# Side-chain changes in a minibinder against a GntR C-terminal domain-containing protein

The starting design was a 94-residue minibinder that lay against its target, a GntR C-terminal domain-containing protein, through helices 1 and 5. All structures and changes in binding described here were computed, not measured.

Target sequence: MIAISSFDVQSGKSCFEFRMGIEGEAAAAAARKRSTADLIILRDIIRQMEGLQHNGQPGLNEDFAFHLGVARASHNDYYVSVLQSLKATIFEGMLYARTTSGLKTVEKVAAINEQHRLVLDAIVEQDADAARAAMRGHLLRCRISTNHWHLA

Starting binder sequence: SKKEALRLKMLDEMFAFISGSKEGPKGFVDKMYDDIKNNKKVKFSDKELAVLDRIKAAADKSPKALQALLKDLAKEPKLVKKVLRLFLTHIANN

Backbone model:
Amino acid sequence: MIAISSFDVQSGKSCFEFRMGIEGEAAAAAARKRSTADLIILRDIIRQMEGLQHNGQPGLNEDFAFHLGVARASHNDYYVSVLQSLKATIFEGMLYARTTSGLKTVEKVAAINEQHRLVLDAIVEQDADAARAAMRGHLLRCRISTNHWHLA
Amino acid sequence: SKKEALRLKMLDEMFAFISGSKEGPKGFVDKMYDDIKNNKKVKFSDKELAVLDRIKAAADKSPKALQALLKDLAKEPKLVKKVLRLFLTHIANN
Repeated sequence: MIAISSFDVQSGKSCFEFRMGIEGEAAAAAARKRSTADLIILRDIIRQMEGLQHNGQPGLNEDFAFHLGVARASHNDYYVSVLQSLKATIFEGMLYARTTSGLKTVEKVAAINEQHRLVLDAIVEQDADAARAAMRGHLLRCRISTNHWHLA
Repeated sequence: SKKEALRLKMLDEMFAFISGSKEGPKGFVDKMYDDIKNNKKVKFSDKELAVLDRIKAAADKSPKALQALLKDLAKEPKLVKKVLRLFLTHIANN
């Protein structure tokens, strides 16, 4: 279990940076190894997140489930175990990333959902390079979104 | 201030998450309370446990009381840190 930080923006930024490497490769592996059953699960999670967009719900459980689902689709349990061990830090990072644009919350959620869709599309097409790039790009945008929490 | 506004918005996101849970705000907080009180791996300060007690009392009253408490706690960075540690510890265990 990763030690829980409390209100530590740098820890959240560092976690996004680490995830770019690990989940980028998990997404590439998922594109190569995913089954039809994996795709059914991932599509269902995406539909759930898109449904929550209209209800104003943050979708934090669903966001985490998507990333974990990609790791499961890699069929390498080390990716799954690492993400599960980071769950608290991932949730903290999501709280930081989602609070940077209050009036743009709907647009922010829509952009995040589109980024997840790009990852899924690359995995469906079995394009490992595109899956890696889409996942890394998504997490980079999340990390950048935490910048409003800089040290003053 | 900008930092206070960010703290408020972050706790609003947390409240939305708690409110959207299947067990609702009271059920979520009850589970978190038990998880924190029975946690053998992570120790909590008396001040953190006092904040937990306030959260549980507010959730027992109503979702609106919980939201009002969180808004008040957002005014002090040290209290937000305590709220986050309680919440994130519960998330880590579930």

On binder helix 1, L6 rested on target W149, K9 on target T99 and A16 on target P58. Binder M10 lay among target F7, L95, Y96, T99 and W149, and binder F17 met target L60, N61 and F91. On helix 5, V80, K81 and L84 gathered around target F7, binder L88 contacted target I4, A88, F91 and E92, and binder I91 lay against target K87 and F91.

Each variant was compared with the baseline, the best design up to that point, and its changes were discarded unless stated otherwise.

## I91L and A92I

For the binder in complex with the target, I91L with A92I was predicted to be strongly affinity-reducing. Binder I91 had leaned on target K87 and F91, while binder A92 only grazed target I4 and A88. The variant could not be placed reliably. Either the reshaped or the enlarged side chain may have crowded this end of helix 5.

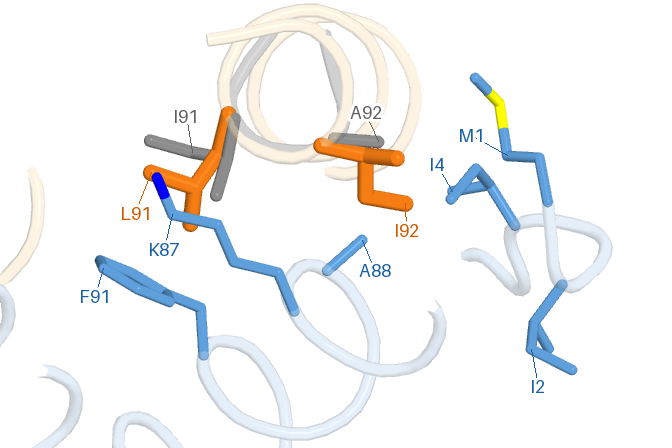
I91L and A92I, overlaid on the baseline pose near target I4, K87, A88 and F91, with old side chains gray, new ones orange and target residues blue. Throughout, dashed lines are the polar contacts of just the one model drawn; the text goes by what most predictions agree on, which may be fewer bonds.

## K3R and L84I

The K3R/L84I variant's predicted engagement with the target faded. On helix 1, binder K3 had scarcely reached target A152, whereas arginine lay against it and hydrogen-bonded to its backbone. Binder I84 kept leucine's contact with target F7. The contacts did not explain the loss, although isoleucine generally suits helices less well than leucine.

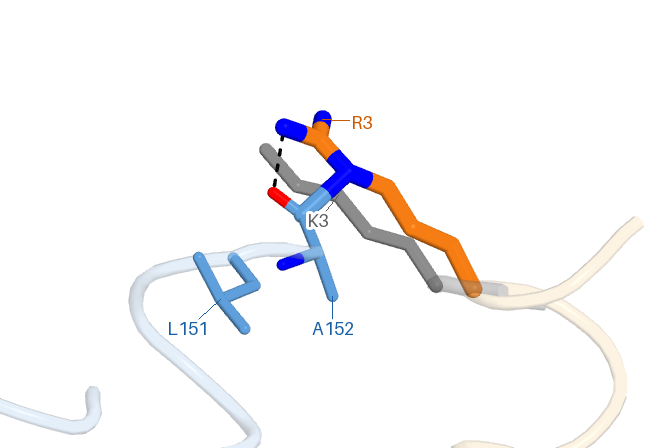
K3R beside target L151 and A152.

## K9Y

The K9Y substitution was roughly neutral with respect to predicted affinity. Tyrosine rested on target T99 as lysine had, while binder L84 lost contact with target F7. The aromatic ring apparently found nothing extra on this target loop.

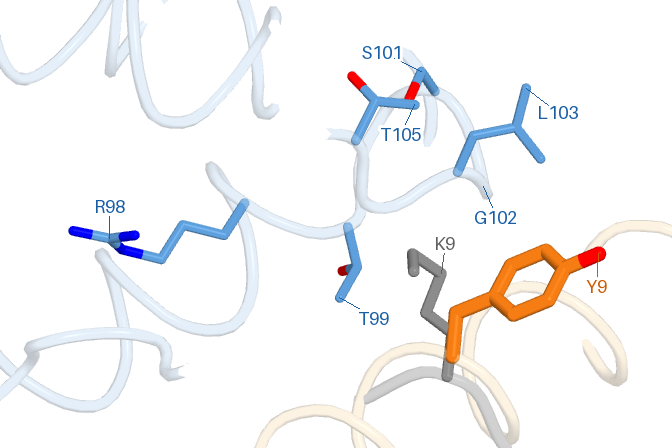
K9Y near target R98, T99 and S101.

## L6F

In the modelled complex, L6F was an affinity-neutral change. The larger ring traded target W149 for Y96, T99 and T100. Binder E13 gained a salt bridge to target K108 and binder F87 settled on target L95, but binder M10 lost target W149. These gains and losses may have cancelled.

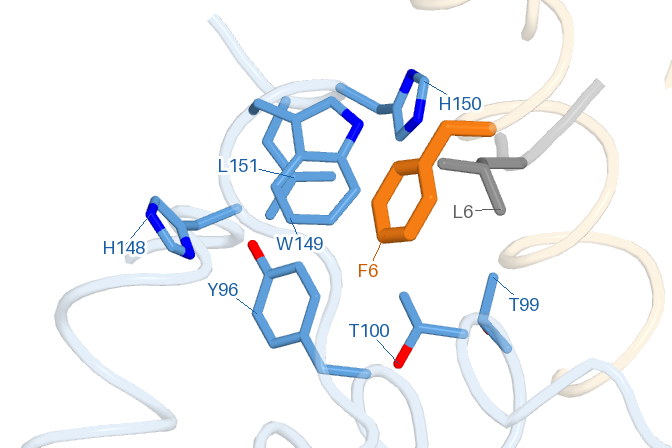
L6F among target Y96, T99, T100 and W149.

## K81S and L88E

With K81S and L88E, computed engagement fell sharply. Binder K81 had contacted target F7, and binder L88 had sat among target I4, A88, F91 and E92. No dependable pose emerged. A carboxylate on a largely nonpolar patch, close to the target's own E92, was a plausible cause, though the serine may have contributed.

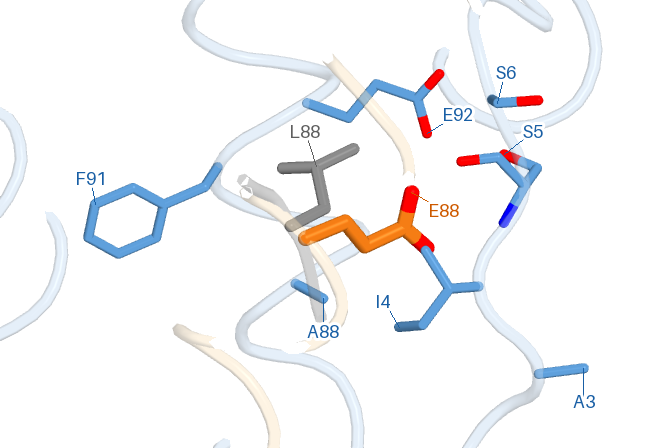
L88E, overlaid on the baseline pose near target I4, A88, F91 and E92.

## I91M and N93L

Together, I91M and N93L reduced predicted affinity. Binder M91 stayed on target F91 but exchanged isoleucine's packing against target K87 for a hydrogen bond involving the backbone. Binder position 93 had no persistent target contact before or after. Binder F17 gained target P58 and binder A92 gained target A88, yet the design still fared worse. Flexible methionine may have fitted less snugly, but its effect was not isolated.

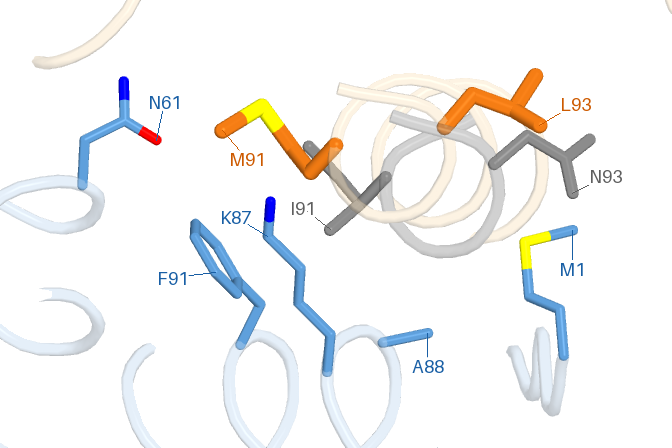
I91M and N93L, shown with target K87, A88 and F91.

## E13G and I91K

The E13G/I91K pair was computed to be strongly affinity-reducing. Binder E13 had only brushed target P58, L95, R98, T99 and T105, and the variant had no reliable pose. Glycine could have loosened helix 1, while lysine put a positive charge where isoleucine had met target K87 and F91. Either could account for the result.

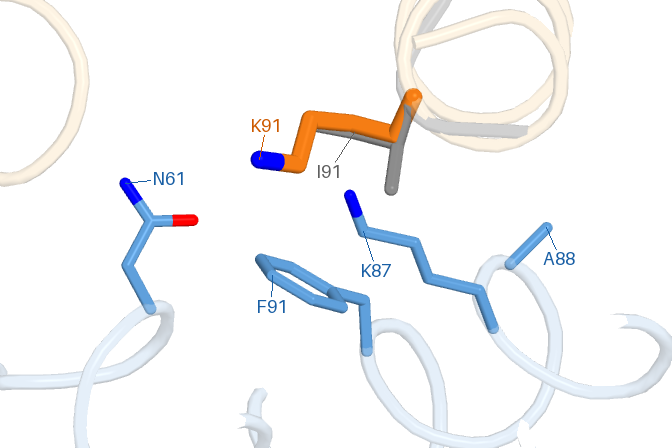
I91K, overlaid on the baseline pose near target K87 and F91.

## F87L

The F87L variant's engagement likely remained steady, according to the prediction. Binder F87 on helix 5 had been only marginally in touch with target L95, and leucine made no lasting contact. Elsewhere, binder M14 reached target L95 and binder L6 reached target T100. The ring seemed dispensable in this baseline.

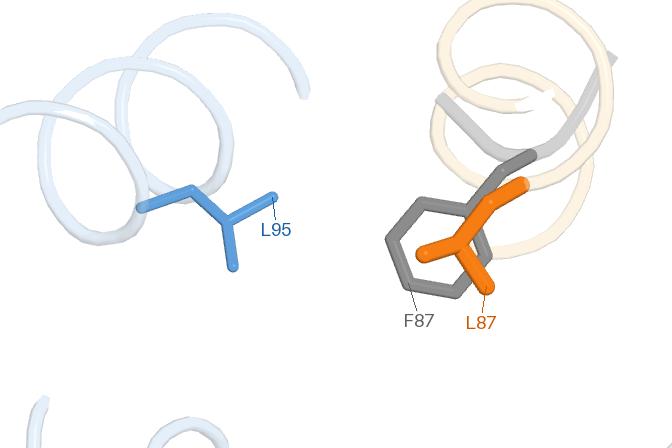
F87L beside target L95.

## L88S

The L88S substitution greatly reduced predicted affinity. Once small, polar serine replaced the leucine seated among target I4, A88, F91 and E92, the binder could not be positioned with confidence. This single change suggested that nonpolar bulk at binder position 88 anchors helix 5, consistent with the earlier variant containing L88E.

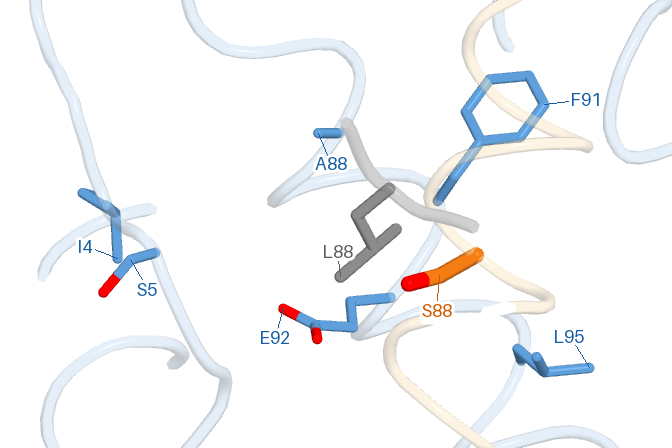
L88S near target I4, A88, F91 and E92.

## F17Y and L84I

For the modelled complex, F17Y with L84I was affinity-reducing. Binder Y17 kept the contacts with target L60, N61 and F91 and added a hydrogen bond to N61, while binder I84 remained on target F7. Both variants containing L84I had thus fared worse despite a new hydrogen bond. That cast suspicion on the isoleucine, although it was never tested alone.

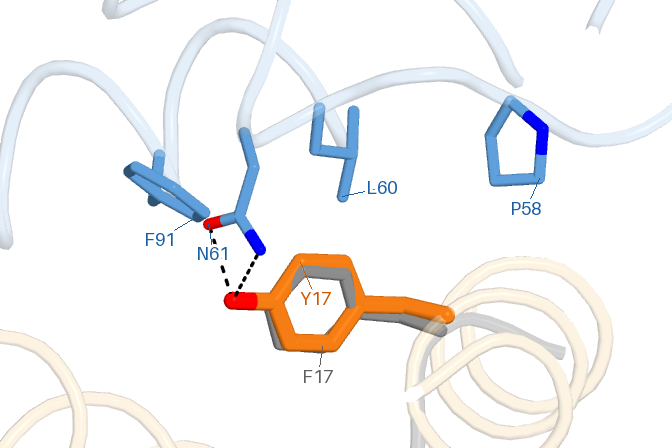
F17Y among target P58, L60, N61 and F91.

## M10L and K81L

Predicted engagement of the M10L/K81L variant dropped steeply. Binder M10 on helix 1 and K81 on helix 5 had both touched target F7, with the methionine also reaching target L95, Y96, T99 and W149. Without a trustworthy pose, this variant alone could not show which leucine was responsible.

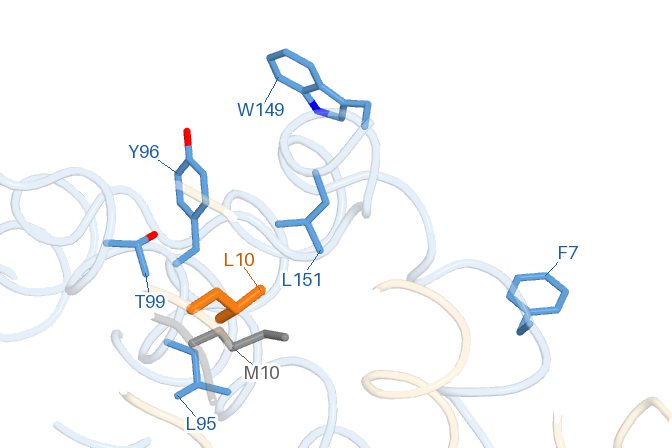
M10L near target F7, L95, Y96 and W149.

## I91F

The I91F substitution markedly reduced computed affinity. The new binder phenylalanine still touched the target's F91 but lost the packing against target K87. Since this change stood alone, it suggested that the site needs the compact, branched shape of isoleucine and that hydrophobicity is not enough.

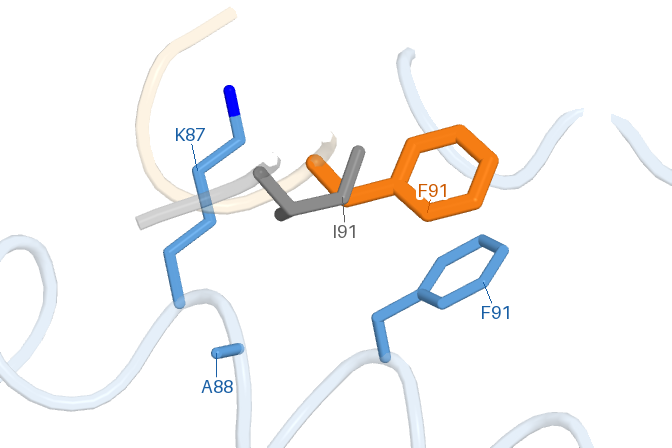
I91F beside target K87, A88 and F91.

## M10L

By itself, M10L was predicted to be an affinity-enhancing change, and it became the baseline. Leucine retained target L95, Y96 and W149 while giving up F7 and T99. A shorter, less flexible side chain may have fitted this aromatic-lined patch at a lower cost in mobility. The earlier loss with M10L/K81L therefore pointed to K81L or to the combination.

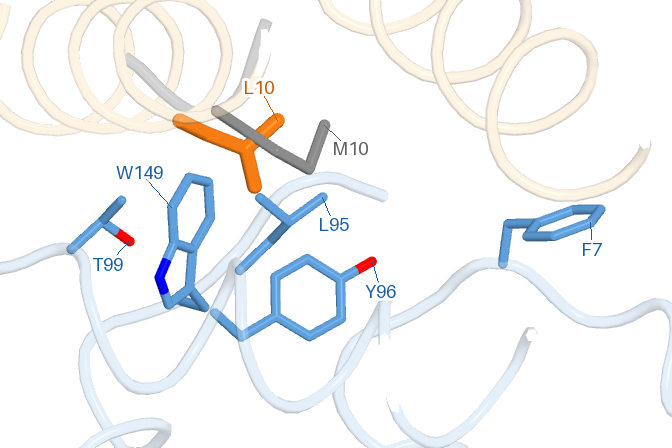
M10L among target F7, L95, Y96, T99 and W149.

## E13T and F17H

With E13T and F17H added to the M10L baseline, predicted engagement intensified, and both changes were carried forward. Binder E13 had rested on target T99 in that baseline, whereas threonine lay against target P58, L95 and R98. Binder H17 kept target L60 but gave up N61 and F91. The smaller side chains may have let helix 1 settle more comfortably, though neither could be credited separately.

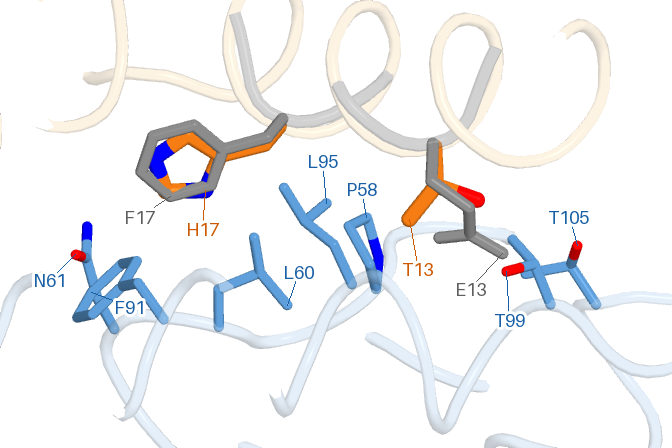
E13T and F17H near target P58, L60, N61, F91 and L95.

## L6E

The L6E substitution left predicted affinity about level with the new baseline. Binder L6 had contacted target H148 and W149, and glutamate kept only W149. Binder K9 also lost a hydrogen bond to the backbone of target T100. Tolerance of both glutamate and phenylalanine suggested that position 6 is partly exposed.

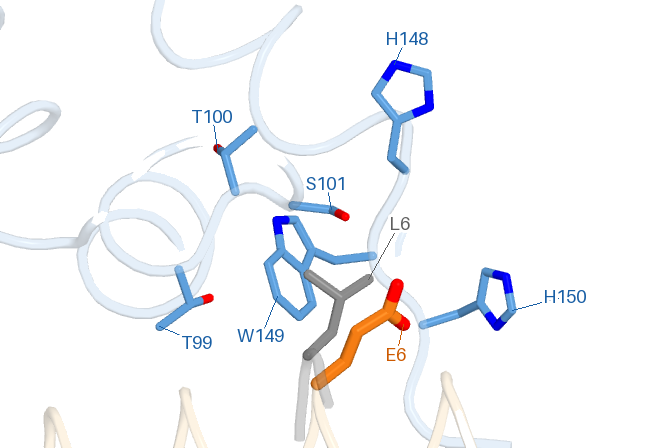
L6E near target T100, H148 and W149.

## K9H

In the computed complex, K9H was affinity-neutral. Histidine stayed on target T99 but lacked lysine's hydrogen bond to the target T100 backbone. As with L6E, losing that bond cost little, perhaps because water can satisfy an exposed backbone equally well.

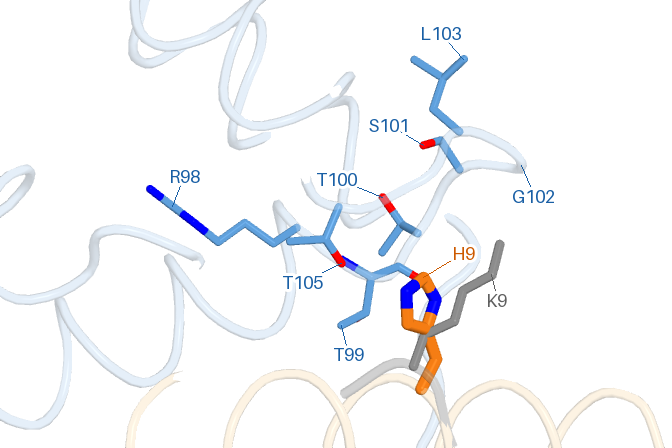
K9H beside target T99, T100 and S101.

## F87I

The F87I variant's engagement was predicted to weaken. Binder F87 lay against target L95 in this baseline, and isoleucine held no stable contact. Binder K9 lost target T99 and binder T13 lost target R98, while binder L6 gained target S101 and binder L10 gained target L95. F87L had been tolerated without touching the target, so the ring may have mattered more in this baseline, or isoleucine's branching near the backbone may have disturbed the helix.

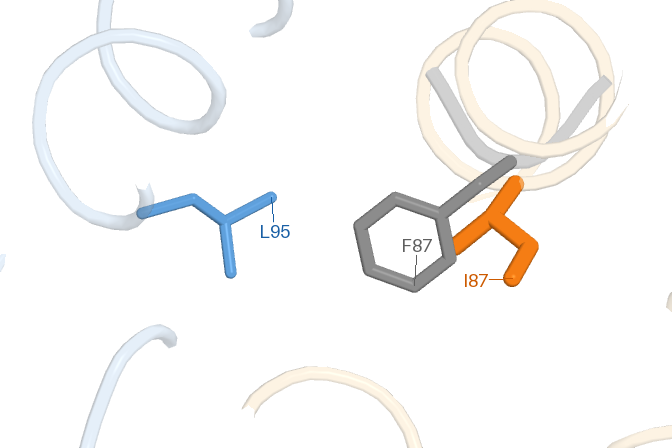
F87I beside target L95.

## The final design and the target's preferences

The best design carried M10L, E13T and F17H, all on helix 1. It was predicted to bind far better than the starting design, with a confidently modelled interface.

Final binder sequence: SKKEALRLKLLDTMFAHISGSKEGPKGFVDKMYDDIKNNKKVKFSDKELAVLDRIKAAADKSPKALQALLKDLAKEPKLVKKVLRLFLTHIANN

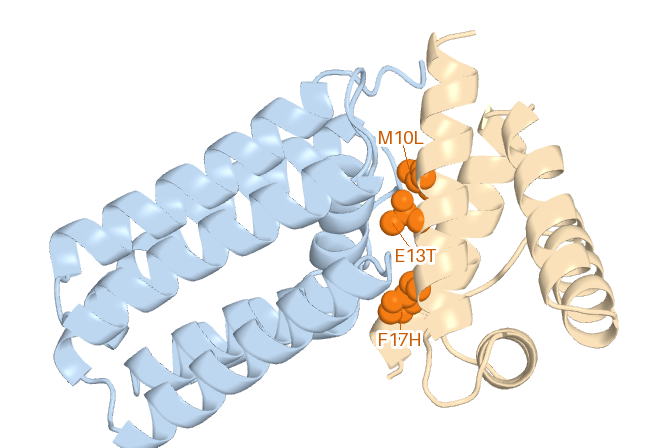
The final complex, with the target pale blue, the binder pale orange and the side chains changed by M10L, E13T and F17H as orange spheres.

The predictions favored two nonpolar anchors on binder helix 5: leucine at 88, finally against target F7, A88, F91 and E92, and isoleucine at 91, against target K87 and F91. Every variant that altered either fared worse, with L88S and I91F showing this in isolation. On helix 1, they favored leucine at 10 against target Y96 and W149. They also favored threonine at 13, against target P58, L95 and R98, paired with histidine at 17, against target L60.

Binder positions 6 and 9 accepted varied side chains without predicted gain. Position 87 was best left as phenylalanine over target L95, although leucine was tolerated in the starting design. The predictions argued against polar or charged side chains at the anchors, an aromatic ring at 91 and isoleucine at 87, and more tentatively against isoleucine at 84 and replacing lysine at 81. Overall, well-fitted side chains appeared to matter more to this target than added bulk or extra hydrogen bonds.